Engineer: A phenylalanine on one of the target's strands, surrounded by binder side chains, marks this site. The target is a DUF2147 domain-containing protein from Pseudomonadota.

Target sequence: MRFNVLVPFMVYLSLAGDASAEEIGDLMGYWRTVRHGALVKIADCGNGTPCGELAWVSEAISEGNILDIHNPDPALRAQRLIGAPILWGFSADEDGWRNGRLYNPEDGKVFRSHLQLLSHSELQVSGCFGPFCRRQIWTRSVPSFSEPSSKF

Starting minibinder: NPMDEDSKNEIEFTEENMLELLRLLVLELKGEAEEAVKKASPFMQQVYARAMQVMKGMSPEEKKQYVQFYARFYKEFSDLPAEAADEALSQ

Structure prediction before any mutation:
């Protein structure tokens, strides 16, 4: 009987399968948006898929509004802007997270969205109108309750 | 809902592409897109054709709503001035 190295080979095969997929844990945390410098907190929806909620927005952007006043559902307009759902409904695929929703409380619009982690600190967030898509790069951040140094 | 099309056939836009498509769609609502489409790049001609396929069978009001929602997509994902979209829609 030959001692084999098949056990190490079998372990390598298992790990190779995971190299092409993002895990929800890799997306968890706070992300700075490109347009407004807001913070979005990404966590598990409870089903292994990413959910994002608004964690911070500057007063210059919110203009003193503390409620989700532009929400298309009138019953939701009295709810707090902080904690509003921003990202939801994603499905996993080999390139990340596909066909979720991205909500902008500034105008109440919802777009189809994709997420792809480009590095530990860079998250590609795409918004789509039918087949036509535009990507943004959000950056990993720590919680901050002060205005970030960013461009509008 | 045509805004929810499957991601398999998606096209990545620059800000300039987004504005050019908006202008072509506004011209299409007026029946005046032909000359502008002929002058567009081969890429933008394909983009326009894709948009026409999406709008196939829509009523005039549905086409207007499609273009208005596209204008909101432009405003959300472009750094170019929102006034360009408002001006195009008002024509």
């Amino acid at each position: 009987m030959r001692f084999n190295v098949l056990v190490p080979f079998m372990v390598y095969l298992s790990l190779a399968g995971d190299a092409s997929a993002e895990e929800i844990g890799d997306l968890m945390g706070y992300w700075r948006t490109v347009r407004h410098g807001a913070l979005v907190k990404i966590a598990d929806c409870g089903n292994g898929t990413p959910c994002g909620e608004l964690a911070w927005v500057s007063e210059a952007i919110s203009e003193g509004n503390i409620l989700d006043i532009h929400n298309p559902d009138p019953a939701l307009r009295a709810q707090r802007l902080i904690g509003a759902p921003i990202l939801w409904g994603f499905s996993a695929d080999e390139d990340g997270w596909r066909n979720g929703r991205l909500y902008n409380p500034e105008d109440g619009k919802v777009f189809r969205s994709h997420l792809q982690l480009l590095s530990h600190s860079e998250l590609q967030v795409s918004g789509c109108f039918g087949p036509f898509c535009r990507r943004q790069i959000w950056t990993r951040s720590v919680p901050s309750f002060s205005e970030p140094s960013s461009k509008f | 809902n045509p805004m929810d099309e499957d991601s398999k056939n998606e096209i990545e836009f620059t800000e300039e592409n987004m504005l050019e498509l908006l202008r072509l769609l506004v011209l299409e609502l007026k029946g005046e897109a032909e000359e502008a489409v002929k002058k567009a790049s081969p890429f933008m001609q394909q983009v326009y054709a894709r948009a026409m396929q999406v709008m196939k069978g829509m009523s005039p009001e549905e086409k207007k709503q499609y273009v208005q929602f596209y204008a909101r997509f432009y405003k959300e994902f472009s750094d170019l001035p929102a006034e360009a979209a408002d001006e195009a829609l008002s024509q």

Analyst: That is target F132. All structures and binding outcomes here are computed predictions, with no assay behind them. Each step is compared with the incumbent, the best design so far.

Engineer: What does E15M do in the binder?

Analyst: It is predicted to weaken binding greatly. Binder E15, in helix 2, forms a salt bridge with target R134, whereas the variant cannot be placed reliably on the target. A long, nonpolar side chain probably suits this polar spot poorly.

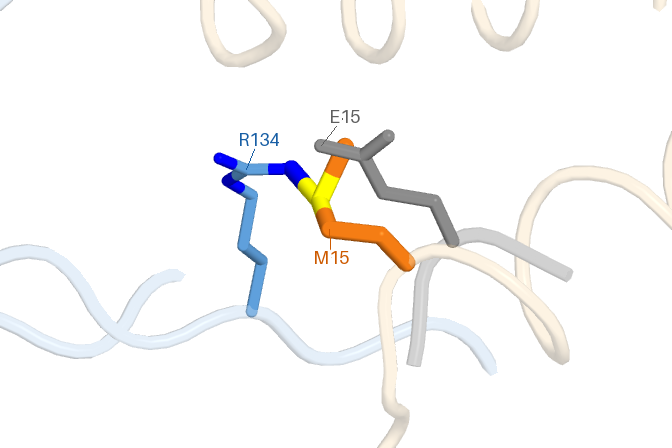
E15M beside target R134, with the old side chain gray, the new one orange and target residues blue. Dashes in these pictures mark polar contacts in a single prediction; a bond that most other predictions lack is treated as absent in the text.

Engineer: And E10T, in the loop after helix 1?

Analyst: Predicted binding is far weaker. The glutamate pairs with target R98 and R112, hydrogen-bonds to H114 and rests against P131 and C133. With threonine, no dependable complex emerges. It is likely too short for this basic patch, and it lacks the complementary charge.

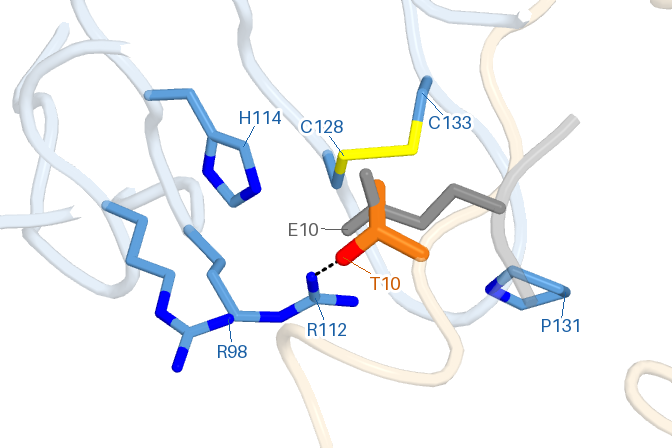
E10T with target R98, R112 and H114.

Engineer: How does E15Y fare?

Analyst: This substitution is also predicted to weaken binding sharply. The salt bridge to target R134 gives way to an uncertain placement, so bulk is only a suspected cause.

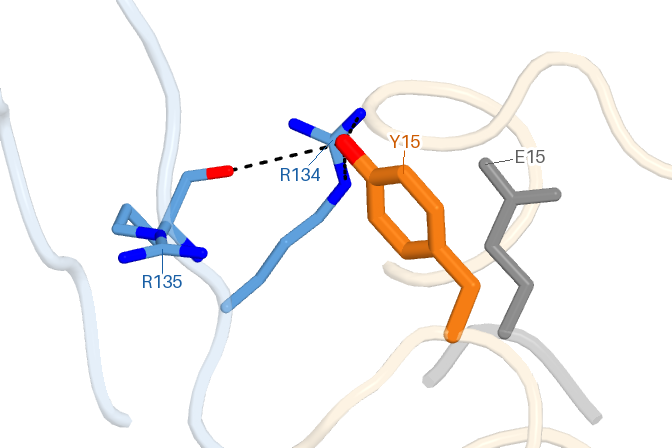
E15Y near target R134 and R135.

Engineer: What about R72D, in helix 5?

Analyst: It is predicted to strengthen binding, and the variant becomes the incumbent. Binder R72 lies against target K109, positive beside positive. Aspartate keeps the contact and forms a salt bridge, so relief of the repulsion plausibly helps.

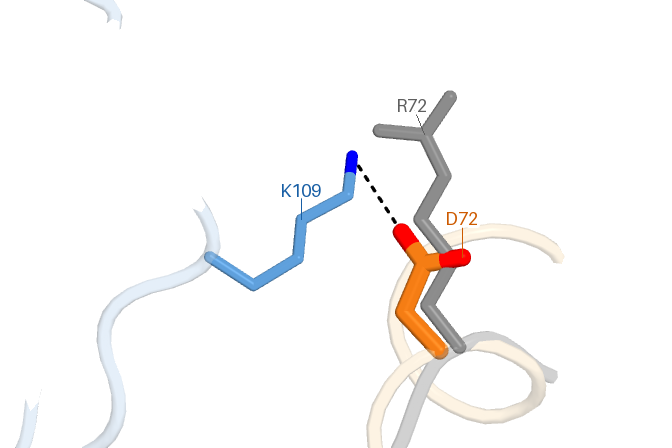
R72D beside target K109.

Engineer: Suppose M3A, E76K and F77Y come together.

Analyst: The model predicts much weaker binding. Binder position 3 has no stable contact either way. In helix 5, K76 keeps the glutamate's hydrogen bond to target N104 but loses F111 and R35. Binder Y77 retains the phenylalanine's contacts with target L102, F111, G127, R134 and Q136, adding a backbone hydrogen bond to R134. Extra positive charge or a buried hydroxyl could be responsible, but this step cannot separate them.

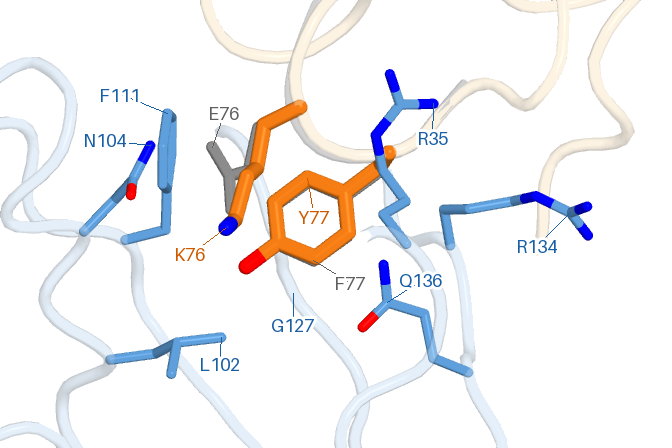
F77Y and E76K with target L102, N104, F111 and R134.

Engineer: What happens with E15S?

Analyst: Binding is predicted to strengthen, so E15S joins R72D in the incumbent. A hydrogen bond to target R134 replaces the salt bridge, and binder F77 gains a backbone hydrogen bond to that arginine. Position 15 seems to need a polar partner without much bulk, although methionine and tyrosine were assessed without R72D.

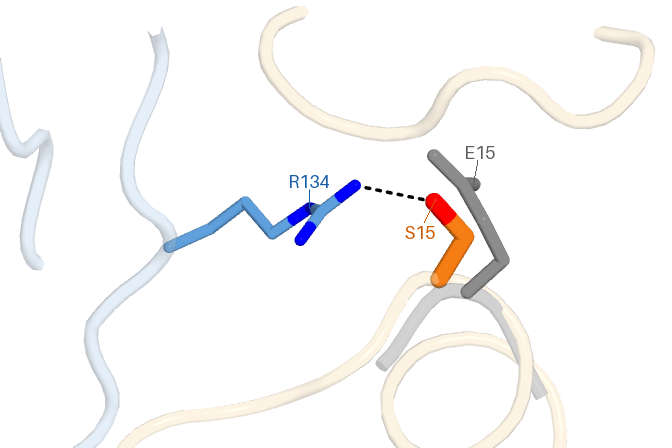
E15S beside target R134.

Engineer: And D72A?

Analyst: Predicted binding is essentially unchanged, and the incumbent keeps D72. Alanine gives up the salt bridge but still touches target K109, while binder F69 gains contact with K109 and F111. This suggests that avoiding a positive charge here matters more than making an ion pair.

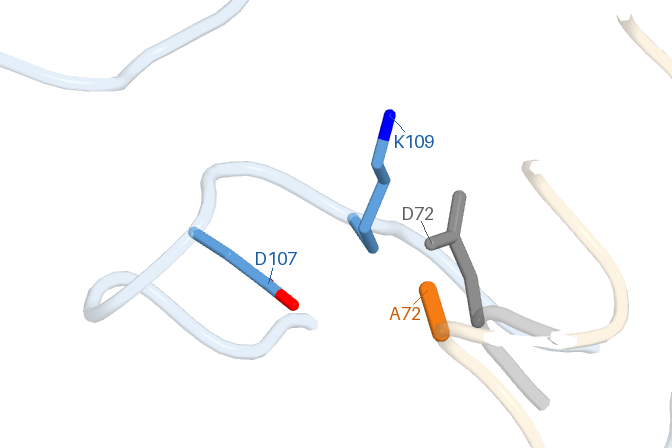
D72A with target D107 and K109.

Engineer: What does the loop substitution F13W do?

Analyst: It is expected to weaken binding markedly. Both rings lie against target F132, but the main-chain hydrogen bond to C133 disappears and a backbone bond to R134 appears. Binder E76 also sits less closely against target N104. The larger ring may pull the loop out of its pairing with the target strand.

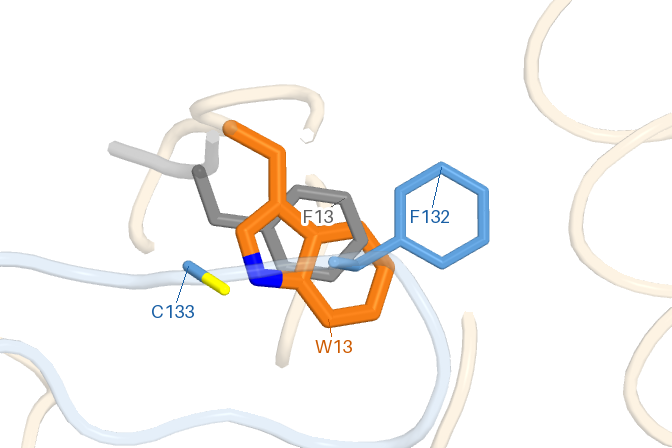
F13W with target F132 and C133.

Engineer: How about N9I, E10L and M18Q?

Analyst: Together they are predicted to weaken binding severely. Binder position 9 loses a glancing contact with target P131, position 18 still meets R134, and binder F73 leaves target G127. Leucine at 10 keeps only target C133, giving up R98, R112 and H114. That lost polar network is the likeliest cause, though it is not isolated.

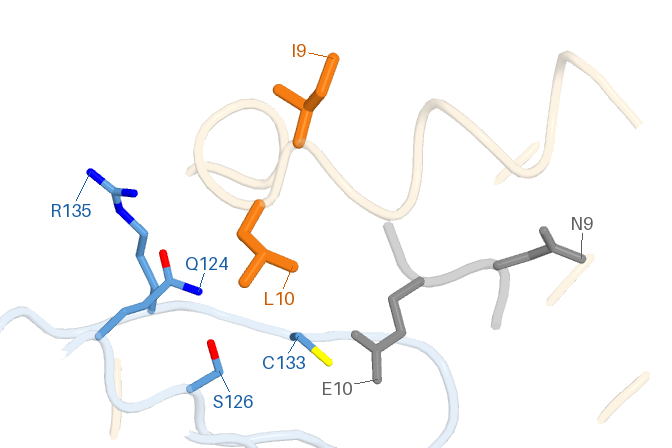
E10L and N9I near target Q124, S126, C133 and R135, with the old binder overlaid on the new pose.

Engineer: And E10T alone, on the present incumbent?

Analyst: Modelled binding weakens. This time there is a complex to inspect, and threonine touches target C133 without the bonds to R98, R112 or H114. That supports a need for a long, acidic side chain.

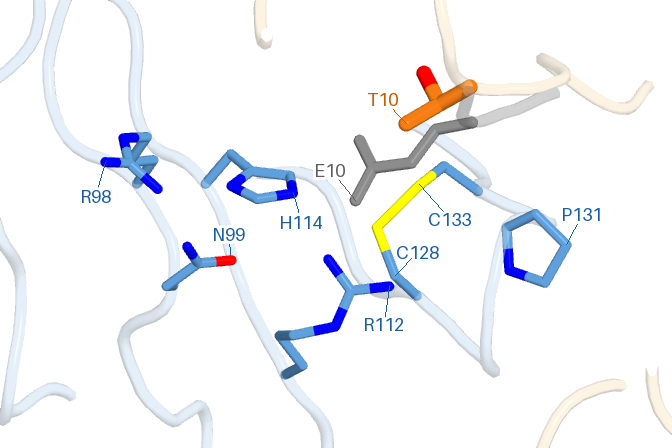
E10T with target R98, R112, H114 and C133.

Engineer: What comes of I11K, Y66F and F69D?

Analyst: The set is predicted to weaken binding. Binder I11 pairs its backbone with target P131 and C133 and leans on F132, while lysine holds no lasting contact. The binder shifts, and its E10 loses the bonds to the basic patch. In helix 5, positions 66 and 69 still meet target F129. The damage appears to centre on the loop, but any of the substitutions could contribute.

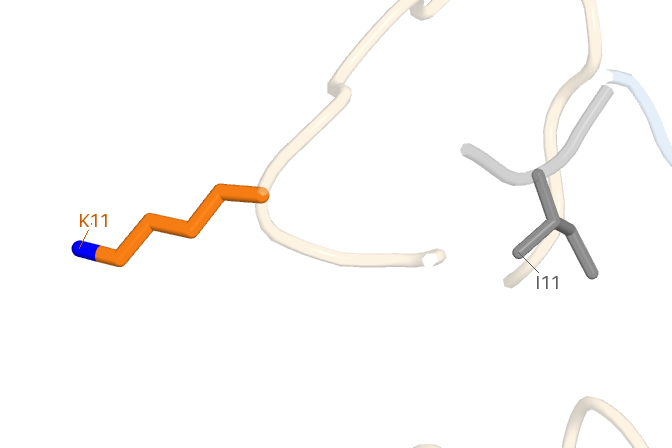
I11K, with the old binder overlaid on the new pose.

Engineer: And D4E, L21I and F77D together?

Analyst: Far weaker binding is predicted, with no trustworthy arrangement of the complex. In the incumbent, D4 only grazes target R101 and R112, L21 rests on target F132, and F77 sits against target L102 and F111. Putting a charge on that hydrophobic surface is a plausible cause, though the other substitutions may share the blame.

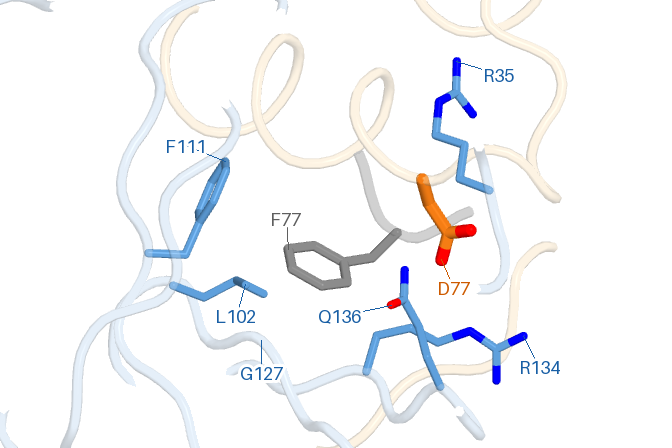
F77D near target L102, F111, R134 and Q136, with the variant overlaid on the earlier design's pose.

Engineer: What about T14Y, in the loop?

Analyst: It is predicted to weaken binding greatly. Threonine only brushes target R134, and the tyrosine variant finds no reliable placement. So faint a contact does not explain so large an effect.

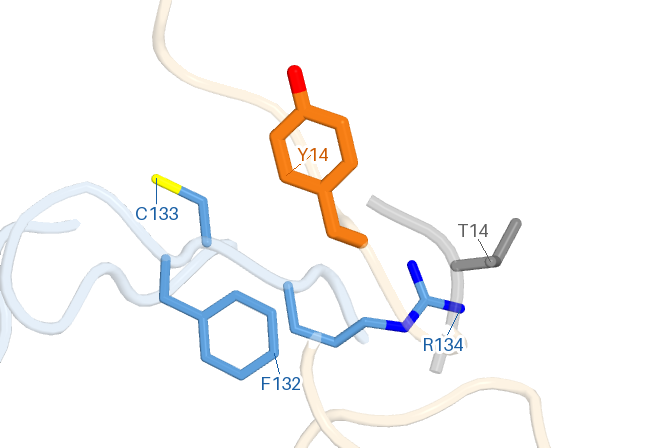
T14Y near target F132, C133 and R134.

Engineer: How does M3T compare?

Analyst: It leaves predicted binding about level and is not kept. Near the binder's N terminus, methionine's contact with target F129 is exchanged for a faint one with R112, while binder D6 settles against target G130.

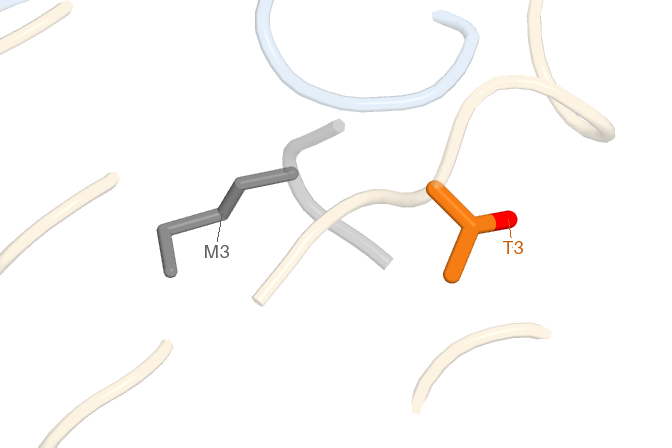
M3T, with the old binder overlaid on the new pose.

Engineer: And D6K, in helix 1?

Analyst: No real change in binding is predicted, so the incumbent stands. Aspartate skims target R112 and lysine skims R98. The position is probably too peripheral for its charge to matter.

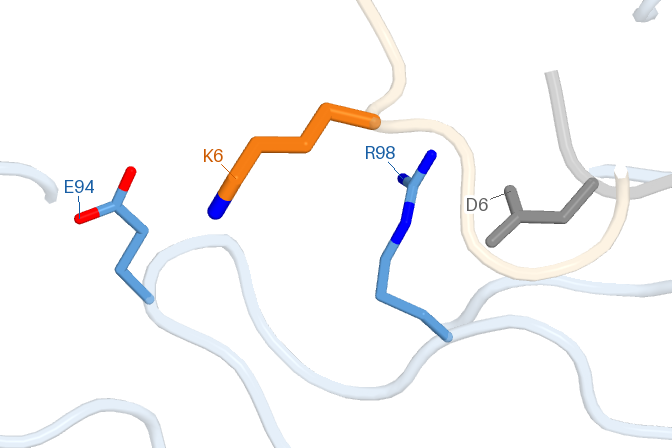
D6K near target E94 and R98.

Engineer: What do D72A, E76A and A82D do?

Analyst: They are predicted to strengthen binding, and all are carried forward. Binder position 72 gives up its salt bridge to target K109. Alanine at 76 stays on target F111, losing the hydrogen bond to N104 but also the repulsion from D107. In helix 6, position 82 goes from no stable contact to a salt bridge with target R35. Elsewhere, binder F69 gains target K109 and F111, and binder V54 loses P131. Since D72A alone is neutral, the gain probably involves E76A, A82D or both.

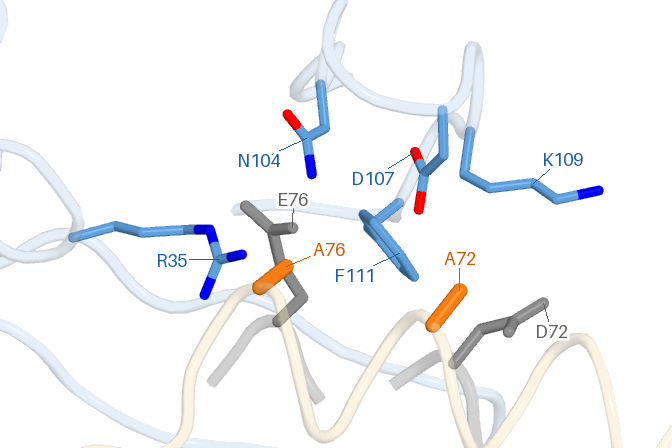
E76A and D72A with target R35, N104, D107, K109 and F111.

Engineer: Which design is best overall?

Analyst: That one, which is predicted to bind far more strongly than the start and differs from it by E15S, R72A, E76A and A82D.

Final sequence: NPMDEDSKNEIEFTSENMLELLRLLVLELKGEAEEAVKKASPFMQQVYARAMQVMKGMSPEEKKQYVQFYAAFYKAFSDLPDEAADEALSQ

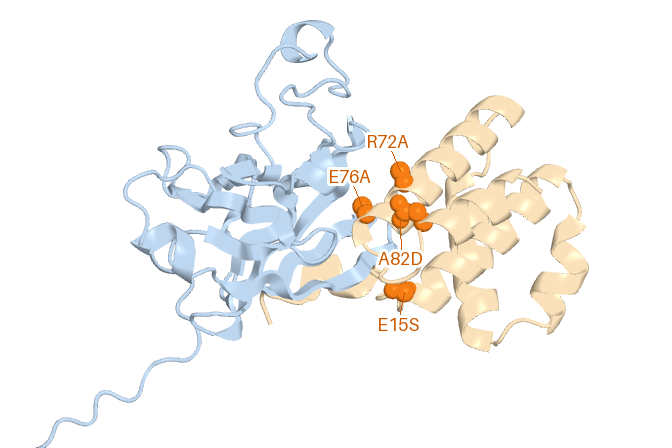
The final complex, with the target pale blue, the binder pale orange and side chains that differ from the start as orange spheres.

Engineer: So what does this target want from a binder?

Analyst: The predictions favor a loop that pairs its backbone with target P131 and C133 through binder I11 and F13, with E10 reaching target R98, R112 and H114. Binder I11, F13, L21, V47 and A51 give target F132 a hydrophobic surround. On helix 5, the aromatic Y66, F69, Y70, F73 and F77 cover target F129, F111 and L102, although none is varied alone.

Around that core, they favor a small polar residue at binder position 15, no positive charge at 72, and alanine at 76 together with aspartate at 82, facing target R35. They disfavor removing the acid at 10, bulkier side chains at 13 to 15, and combinations that put a charge in place of I11 or F77.